Mutational analysis of a nanobody designed against UPF0102 protein EYP17_01920

Target, the bacterial UPF0102 protein EYP17_01920: MKRTERGKFGEDVAVRWLEGKGIKILAKNFKVRGGEVDLVAQEGDVLAFVEVKTGRPWAFGPPESWVTPRKRKHLVRAARSYLAKNPWDGEVRFDVLAVEVRGDEVHVRHLRDAFRPE

Starting binder, a nanobody (VHH): QVQLVETGGGLVQTGGSLRLSCKASGRTSSILINGWFRQAPGKERDFVAKIVVRDGSTTYADSVKGRFTISRDNASNMVYLLMNNLKPEDTAVYYCAAKVRISATGRIIDVEDYWGQGTQVTVSS

Predicted starting complex, target first:
């Protein structure tokens, strides 16, 4: 599976899984200059900006390494731009959703609150 | 809950060998993948090796390929890491890991990762 196809597959799985958990998807692939976020989702009173990672089990290293400092900056920039256009009074959170594929098995791990912006 | 306890760490000379053991207890029938990670001083925890419980397939980090062997005894829920031709850069705390099924709907499996307390391996010059 090509890298681009793997990314689209992972995002499609992420959407289905999150919606199956009652989490509402508000936006996909939101991009601004110097920032992007794979999914913007609402879990109750929380607005979550979700990074989706796709690969084989444990391909991403340990949880603390899933979002690099550079990626954190890009996620925060995208979130601020989204919030300027879509005001939100509740809590804001940055999440990672790991989609791990082996053969016909798909493993999902949702890491809520993966980091906090400064 | 799954509990993992590592044993077998210690001090060994460059070029030597060591075998780490990990005993899994608790909800062991829900373990999908066992693995080993390591953390050197001042570094993040790095992947070393994994073994898939269902079919026994293995994967290794490039830095240990050909030197380390992961294996699993299904009857005892023991996981092993045989480390040959050890080098000073292999010095680290080694952690046993398990990826455990929490729930499943069709082909999508909700998982969690469990970790042991770690065992120190020190490779002297």
């Amino acid at each position: 599976m090509k890298r681009t196809e793997r990314g689209k597959f992972g995002e499609d799985v992420a959407v289905r899984w999150l919606e199956g958990k009652g989490i509402k998807i508000l936006a996909k692939n939101f991009k601004v200059r110097g920032g992007e976020v794979d999914l913007v989702a609402q879990e109750g009173d929380v607005l979550a900006f979700v990074e989706v990672k796709t690969g084989r089990p444990w391909a991403f290293g340990p949880p603390e390494s899933w979002v690099t400092p550079r990626k954190r900056k890009h996620l925060v920039r995208a979130a601020r731009s989204y919030l300027a256009k879509n005001p939100w009074d509740g809590e804001v959170r940055f999440d990672v959703l790991a989609v791990e594929v082996r053969g016909d098995e798909v493993h999902v791990r949702h890491l809520r609150d993966a980091f906090r912006p400064e | 809950q799954v509990q993992l306890v590592e044993t077998g760490g210690g001090l060994v000379q460059t070029g030597g060998s060591l075998r780490l053991s990990c005993k899994a207890s608790g909800r062991t029938s829900s373990i999908l993948i066992n693995g080993w990670f390591r953390q050197a001083p001042g570094k993040e925890r790095d992947f070393v090796a994994k073994i898939v419980v269902r079919d026994g397939s293995t994967t290794y980090a490039d830095s240990v390929k050909g030197r380390f062997t992961i294996s699993r005894d299904n009857a005892s829920n023991m996981v092993y890491l045989l480390m040959n031709n050890l080098k000073p850069e292999d010095t680290a705390v080694y952690y046993c890991a398990a990826k455990v099924r929490i729930s499943a709907t069709g082909r999508i499996i909700d998982v969690e990762d469990y970790w042991g307390q770690g065992t120190q391996v020190t490779v002297s010059s």

The starting binder lays its CDR3 alongside a target strand, pairing backbone to backbone with target Val106 and Val108. Around this strand the target presents helical Trp17 and Lys21, a mixed set of charges (Glu100, Arg102, Glu105 and Arg109), and Trp58, which sits among the binder's framework and CDR side chains. Numbering is sequential along each chain and follows no antibody scheme. All structures and binding effects are computed, not measured. Each design is made from, and compared with, the best binder so far, called the parent.

The first design carries A98V in CDR3, where binder Ala98 only grazes target Trp58. The A98V variant shows essentially unchanged predicted binding, and the parent is kept. The valine makes equally marginal contact, so its two extra methyl groups probably bury little of the indole ring.

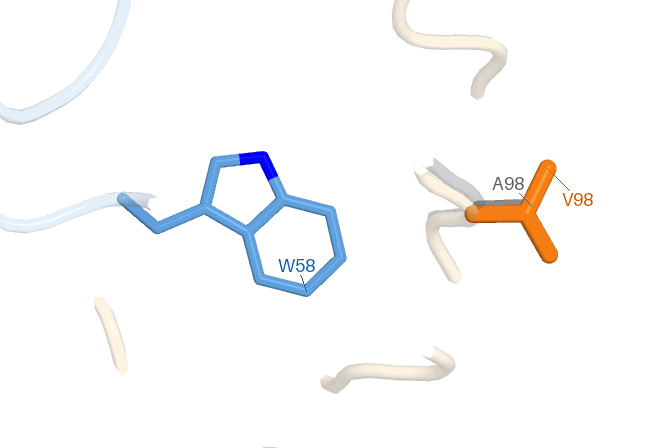
A98V beside target Trp58, with the old side chain in gray, the new one in orange and the target in blue. Each close-up shows one of several predicted models, with close polar atoms joined by dashes; some don't hold up in repeat predictions, and the text doesn't count them.

The next design combines V52W in CDR2 with V111Q in CDR3. Binder Val52 rests against target Arg102, while binder Val111 touches target His107 and shares a backbone hydrogen bond with target Val108. With these mutations, predicted binding goes down, and neither is kept. The variant cannot be placed reliably, so its contacts are unknown. A bulky indole or a polar side chain in the paired strand could be responsible, but the two cannot be separated.

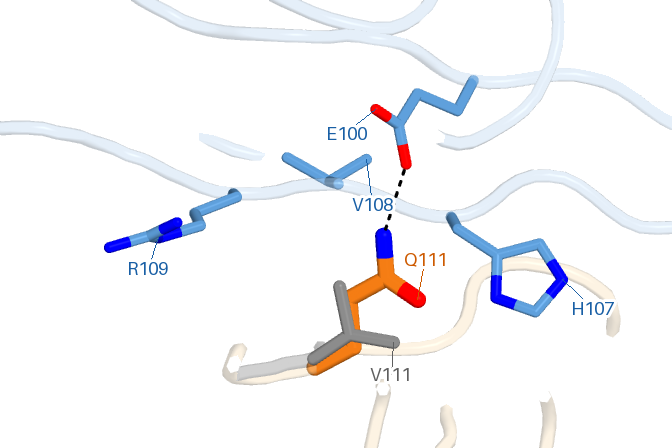
V111Q with target Glu100, His107, Val108 and Arg109.

R54I and E112K alter two charges at once. Binder Arg54, in CDR2, forms a salt bridge with target Glu105 but lies near the like charge of target Arg102, and binder Glu112, in CDR3, pairs with target Arg109. In predicted binding, this variant is impaired, and the parent stands. Neither new residue holds a steady contact. Binder Arg107 gains a contact with target Asp104, but binder Leu32 leaves target His107, and binder Ile33 and Lys50 leave target Pro57. Losing both salt bridges is a plausible cause, although the share of each mutation is unknown.

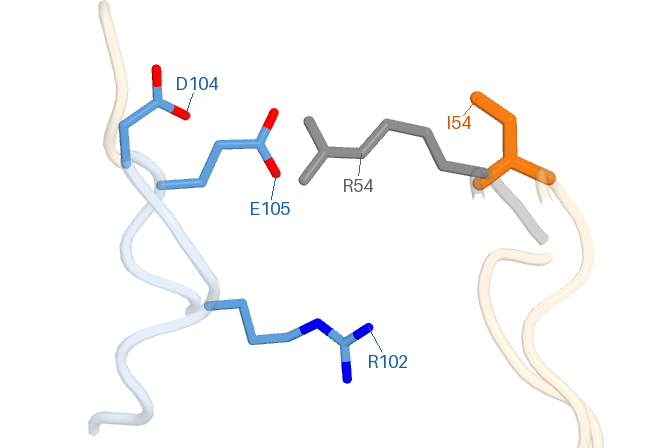
R54I with target Arg102, Asp104 and Glu105.

N34M replaces a CDR1 asparagine that lies at the fringe of target Trp58. The predicted effect on binding, judged against the parent, is neutral, and Asn34 stays. Methionine is longer and less polar, yet it also only brushes the ring, suggesting that this position is poorly placed to cover it.

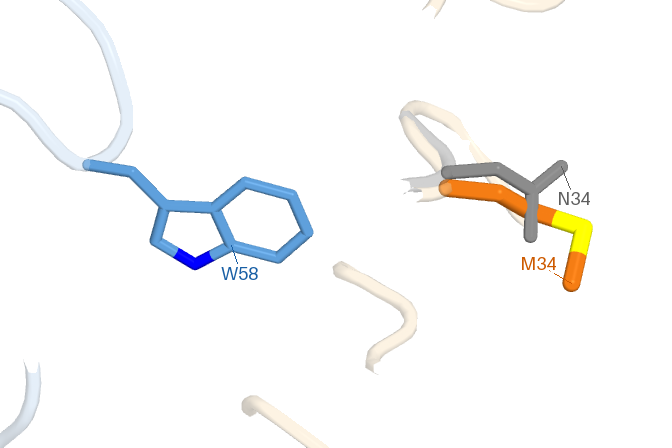
N34M beside target Trp58.

D113E lengthens an acidic CDR3 side chain. Binder Asp113 lies against target Trp58 and Arg109, hydrogen bonding to the first and forming a salt bridge with the second. Introducing D113E is predicted to leave binding intact, and the parent is retained. Glutamate keeps the salt bridge but trades target Trp58 for Phe60. Binder Leu32, Ile33 and Lys50 lose contacts, and binder Lys50 and Lys99 come near the like charge of target Arg102. The preserved charge pair and new aromatic contact may offset these costs.

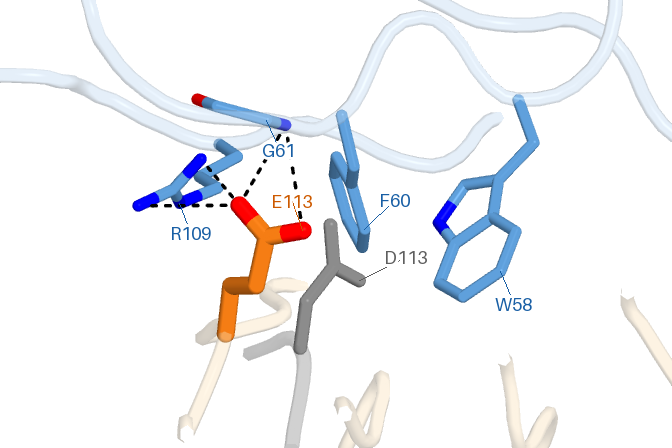
D113E with target Trp58, Phe60, Gly61 and Arg109.

I109L falls in the paired stretch of CDR3, where binder Ile109 makes backbone hydrogen bonds with target Val106 and Val108 and leans on target His107. Predicted binding moves in neither direction, so isoleucine stays. Leucine reproduces all of these contacts, probably because the hydrogen bonds belong to the main chain and either isomer can cover the histidine.

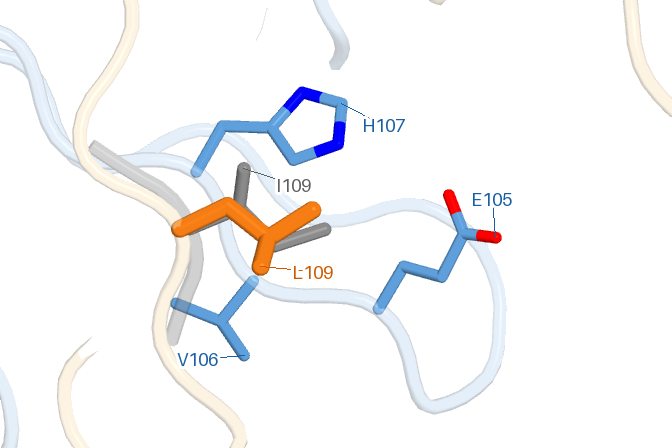
I109L with target Glu105, Val106 and His107.

T105I changes binder Thr105, a CDR3 residue with no consistent target contact. The T105I variant shows better predicted binding and becomes the parent. Isoleucine settles against target Trp17, Gly20 and Lys21. An indole, a glycine and the aliphatic stem of a lysine offer a shallow nonpolar surface, which likely suits isoleucine better than a small hydroxyl-bearing residue. Other changes may contribute: binder Ile108 reaches target Arg16, binder Arg107 hydrogen bonds to the backbone of target Asp104, and binder Arg54 is no longer close to target Arg102. The salt bridge from binder Asp110 to target Lys21 is lost.

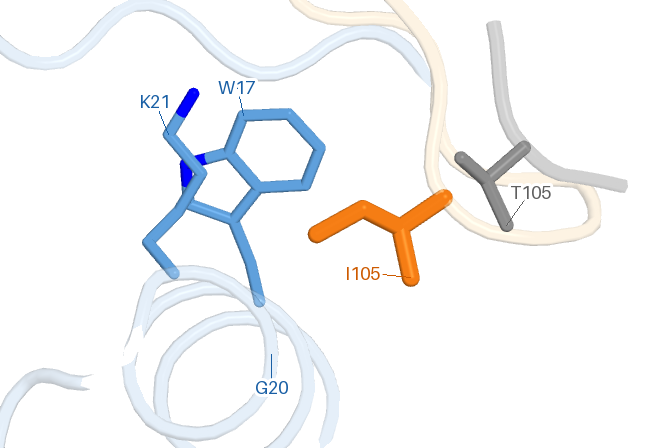
T105I with target Trp17, Gly20 and Lys21.

S57T adds a methyl group to binder Ser57, a CDR2 residue hydrogen bonded to target Arg102. With this mutation, predicted binding stays about level, and the T105I parent is kept. Threonine makes the same hydrogen bond, and its methyl group appears neither to help nor to obstruct.

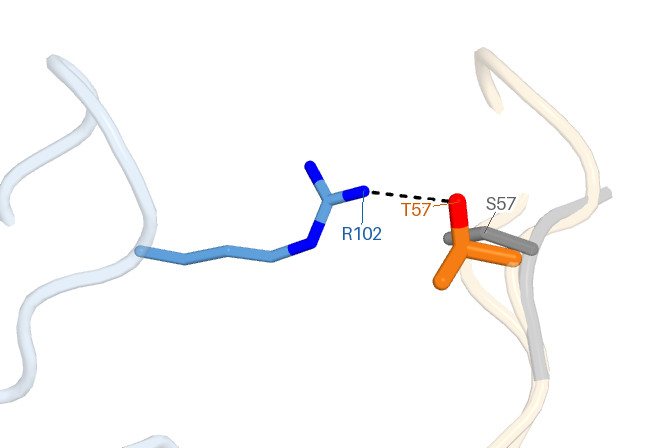
S57T beside target Arg102.

V111I enlarges the CDR3 valine that touches target His107 and pairs with the backbone of target Val108. In terms of predicted binding, the V111I variant is impaired, and it is set aside. Isoleucine keeps both local interactions, but binder Ile108 loses its packing against target Val106, as does binder Asp113 against target Trp58. The added bulk may therefore be accommodated at the expense of its neighbors.

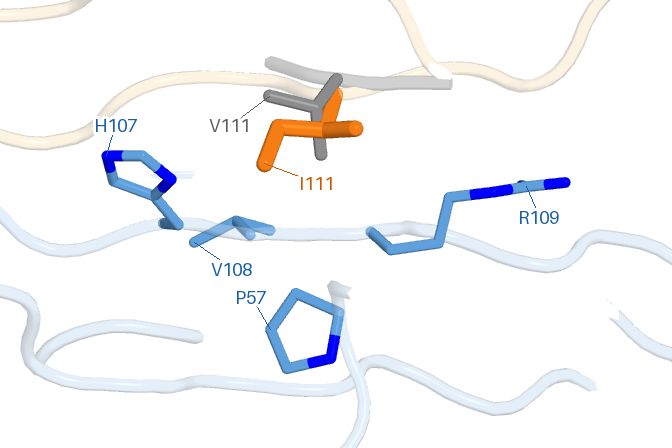
V111I with target Pro57, His107, Val108 and Arg109.

I105F puts an aromatic ring where binder Ile105 meets target Trp17, Gly20 and Lys21. The predicted effect on binding, relative to the parent, is a large reduction, and isoleucine is retained. No trustworthy pose emerges, so contacts cannot explain the result. One possibility is that the rigid ring is too large for this shallow patch of helix.

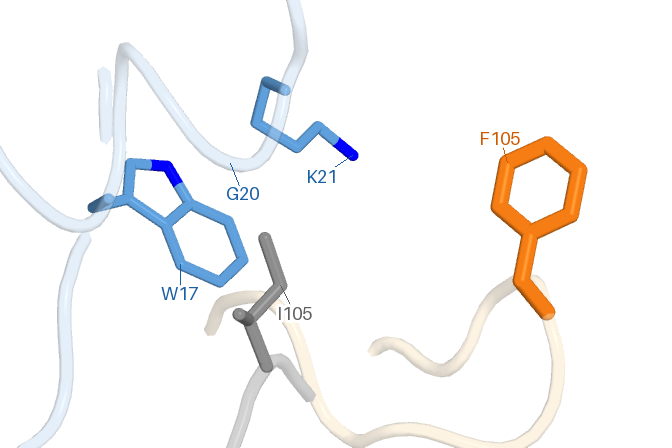
I105F laid onto the parent's pose, with target Trp17, Gly20 and Lys21.

S103H and D110N are made together in CDR3. Binder Ser103 only skims target Trp17 and Lys21, while binder Asp110 lies against that same tryptophan. Introducing the pair is predicted to lower binding, and neither is carried forward. Both new residues contact target Trp17, and the asparagine hydrogen bonds to the backbone of target Val108. Binder Arg101 and Arg107 also gain polar contacts, but binder Leu32, Ile33 and Val52 lose packing, and binder Lys50 approaches target Arg102. The CDR3 gains seem to be outweighed by costs in the other loops, though neither mutation can be singled out.

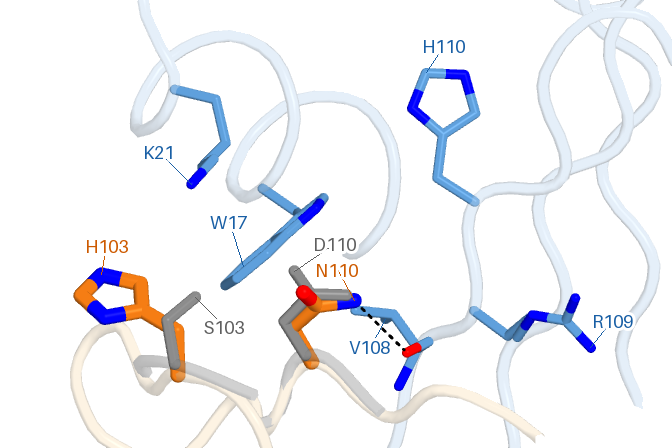
S103H and D110N with target Trp17, Lys21, Val108, Arg109 and His110.

I109L is now made in the parent carrying T105I, where binder Ile109 still pairs with target Val106 and Val108 and touches target His107. The prediction shows no clear shift in binding either way, and the parent stays. Leucine again preserves these contacts, supporting the view that the position tolerates either branching pattern.

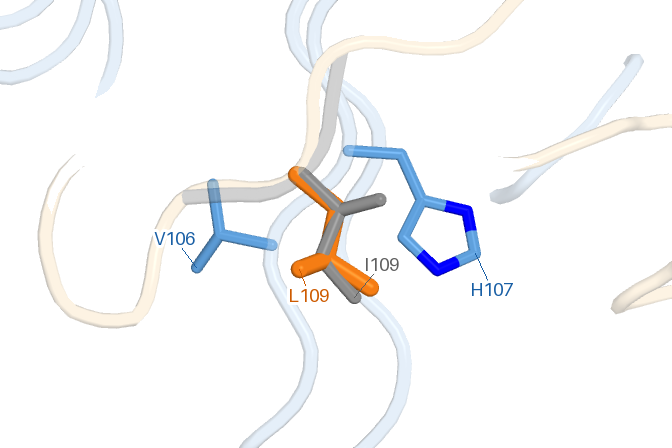
I109L with target Val106 and His107.

I105P places proline in CDR3, replacing the isoleucine that covers target Trp17, Gly20 and Lys21. The I105P variant shows poorer predicted binding and is dropped. Proline has no lasting target contact, and the binder shifts. Its framework Phe37 moves from target Trp58 to Phe60 and Gly61, its Ala97 also meets target Phe60, and CDR1 loses contacts. Proline restricts the backbone and may reshape the loop, which could explain effects so far from the mutation.

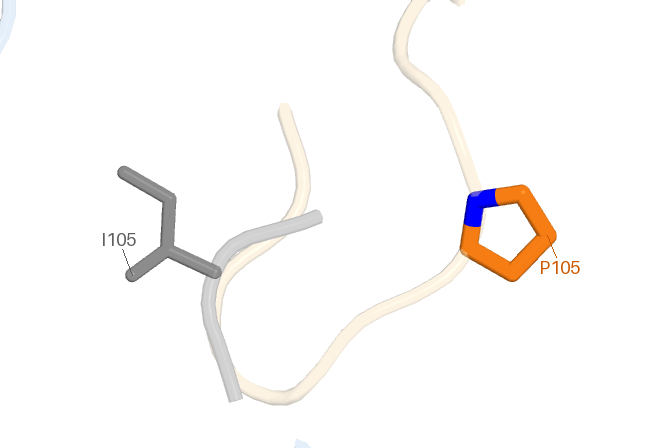
I105P with the parent laid onto the new pose and no target residue near enough to be drawn.

K99E reverses a CDR3 charge. Binder Lys99 lies against target Trp58 and forms a salt bridge with target Glu100. When K99E is made, predicted binding goes up, and this design, which also carries T105I, becomes the parent. Glutamate still touches target Trp58 and now forms salt bridges with target Arg102 and Arg109. Pairing with both arginines probably outweighs the repulsion from target Glu100. Along the strand, binder Arg107 gains a backbone hydrogen bond with target Val106, and binder Ile109 and Val111 reach target Glu105 and Arg109, respectively. Binder Leu32, Ile33 and Lys50 lose their contacts with target His107 and Pro57, which suggests that those contacts are dispensable.

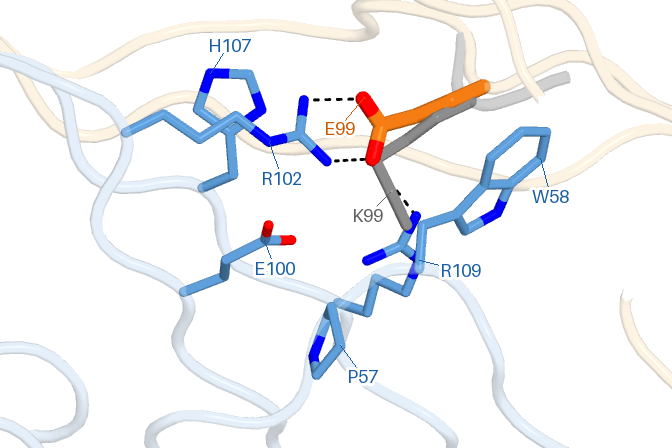
K99E with target Pro57, Trp58, Glu100, Arg102, His107 and Arg109.

R54S in CDR2 is combined with D110E in CDR3. In this parent, binder Arg54 scarcely reaches target Glu105, and binder Asp110 rests on target Trp17. Predicted binding of the double variant is improved, and both mutations pass into the new parent. The serine has no regular target contact. The glutamate keeps target Trp17, adds target Val108 and restores the salt bridge to target Lys21. Its longer reach is an attractive explanation, but removing a positive charge from the neighborhood of target Arg102 may also help, and neither mutation is tested alone.

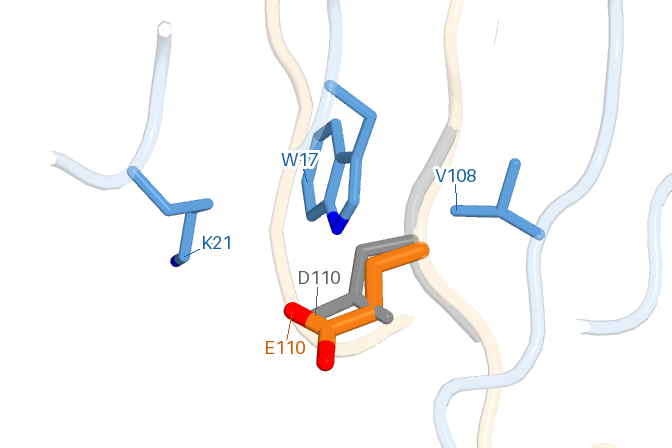
D110E with target Trp17, Lys21 and Val108.

E99Q removes the charge of binder Glu99, which touches target Trp58, lies near target Glu100 and bridges target Arg102 and Arg109. Judged against the parent, the predicted effect on binding is a reduction, so glutamate stays. Glutamine keeps the tryptophan contact and hydrogen bonds to target Arg102 and His107, but both salt bridges are gone. Because the two side chains are nearly the same size, the comparison points to negative charge as the useful property.

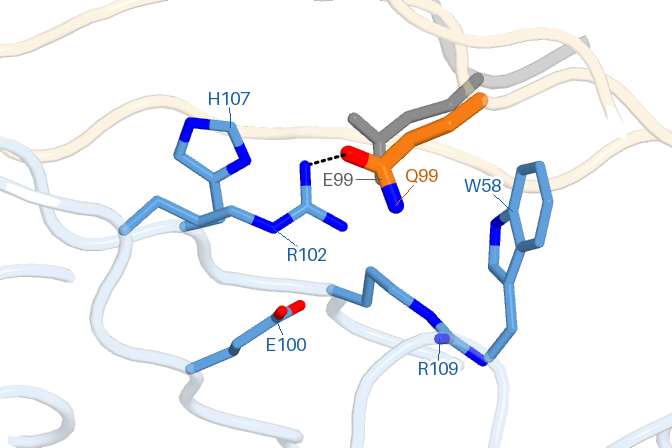
E99Q with target Trp58, Glu100, Arg102, His107 and Arg109.

I105T restores the starting residue where binder Ile105 contacts target Trp17, Gly20 and Lys21. Introducing I105T is predicted to leave binding about the same, and the parent keeps its isoleucine. Threonine only grazes the tryptophan, and binder Ser103, Ile108 and Glu110 lose contacts with target Lys21, Arg16 and Val108, respectively. These losses do not explain the neutral result. The earlier advantage of isoleucine seems to depend on context, perhaps mattering less once binder Glu99 and Glu110 anchor the loop.

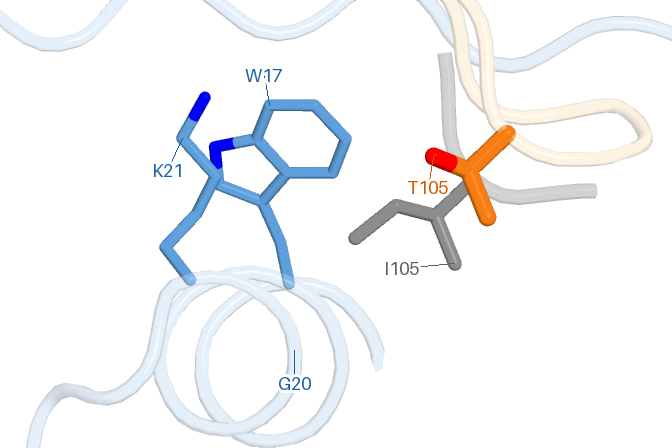
I105T with target Trp17, Gly20 and Lys21.

The best design overall carries R54S, K99E, T105I and D110E. Its predicted binding is far better than that of the starting binder, although the modelled interface is only moderately confident.

Final binder: QVQLVETGGGLVQTGGSLRLSCKASGRTSSILINGWFRQAPGKERDFVAKIVVSDGSTTYADSVKGRFTISRDNASNMVYLLMNNLKPEDTAVYYCAAEVRISAIGRIIEVEDYWGQGTQVTVSS

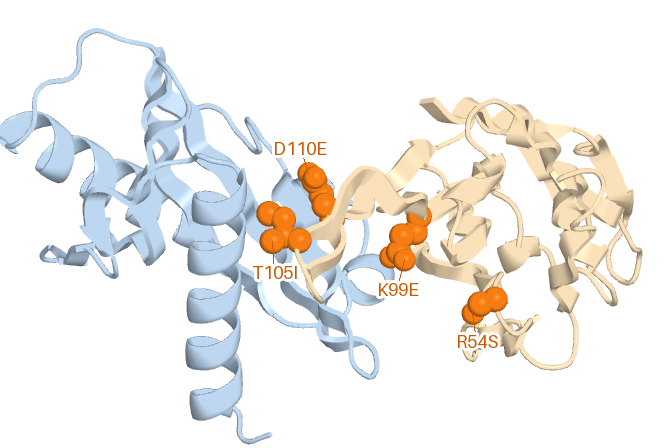
The whole final complex, with the target in pale blue, the binder in pale orange and the side chains that differ from the start as orange spheres.

Against this target, the predictions favor a CDR3 that pairs with the backbone of target Val106 and Val108 through binder residues 107, 109 and 111. Isoleucine and leucine serve equally at binder position 109, whereas valine is preferred to isoleucine at 111. Target Trp58 is enclosed by binder Ile33, Phe37, Lys50, Ala97, Glu99 and Asp113, and the larger nonpolar residues tried at binder positions 34 and 98 add nothing. Acidic side chains are favored opposite the target's basic ones: glutamate at 99 for target Arg102 and Arg109, and either acid at 113 for target Arg109. Glutamate at 110 reaches target Lys21, though its benefit is seen only together with R54S. The helix around target Trp17 is covered by binder Ile108 and Ile105, the latter replaceable by threonine in the final background. The predictions argue against phenylalanine or proline at binder position 105, added bulk at 111, and lysine or glutamine at 99. They also disfavor the pairs V52W with V111Q, R54I with E112K, and S103H with D110N, without showing which member of each is responsible.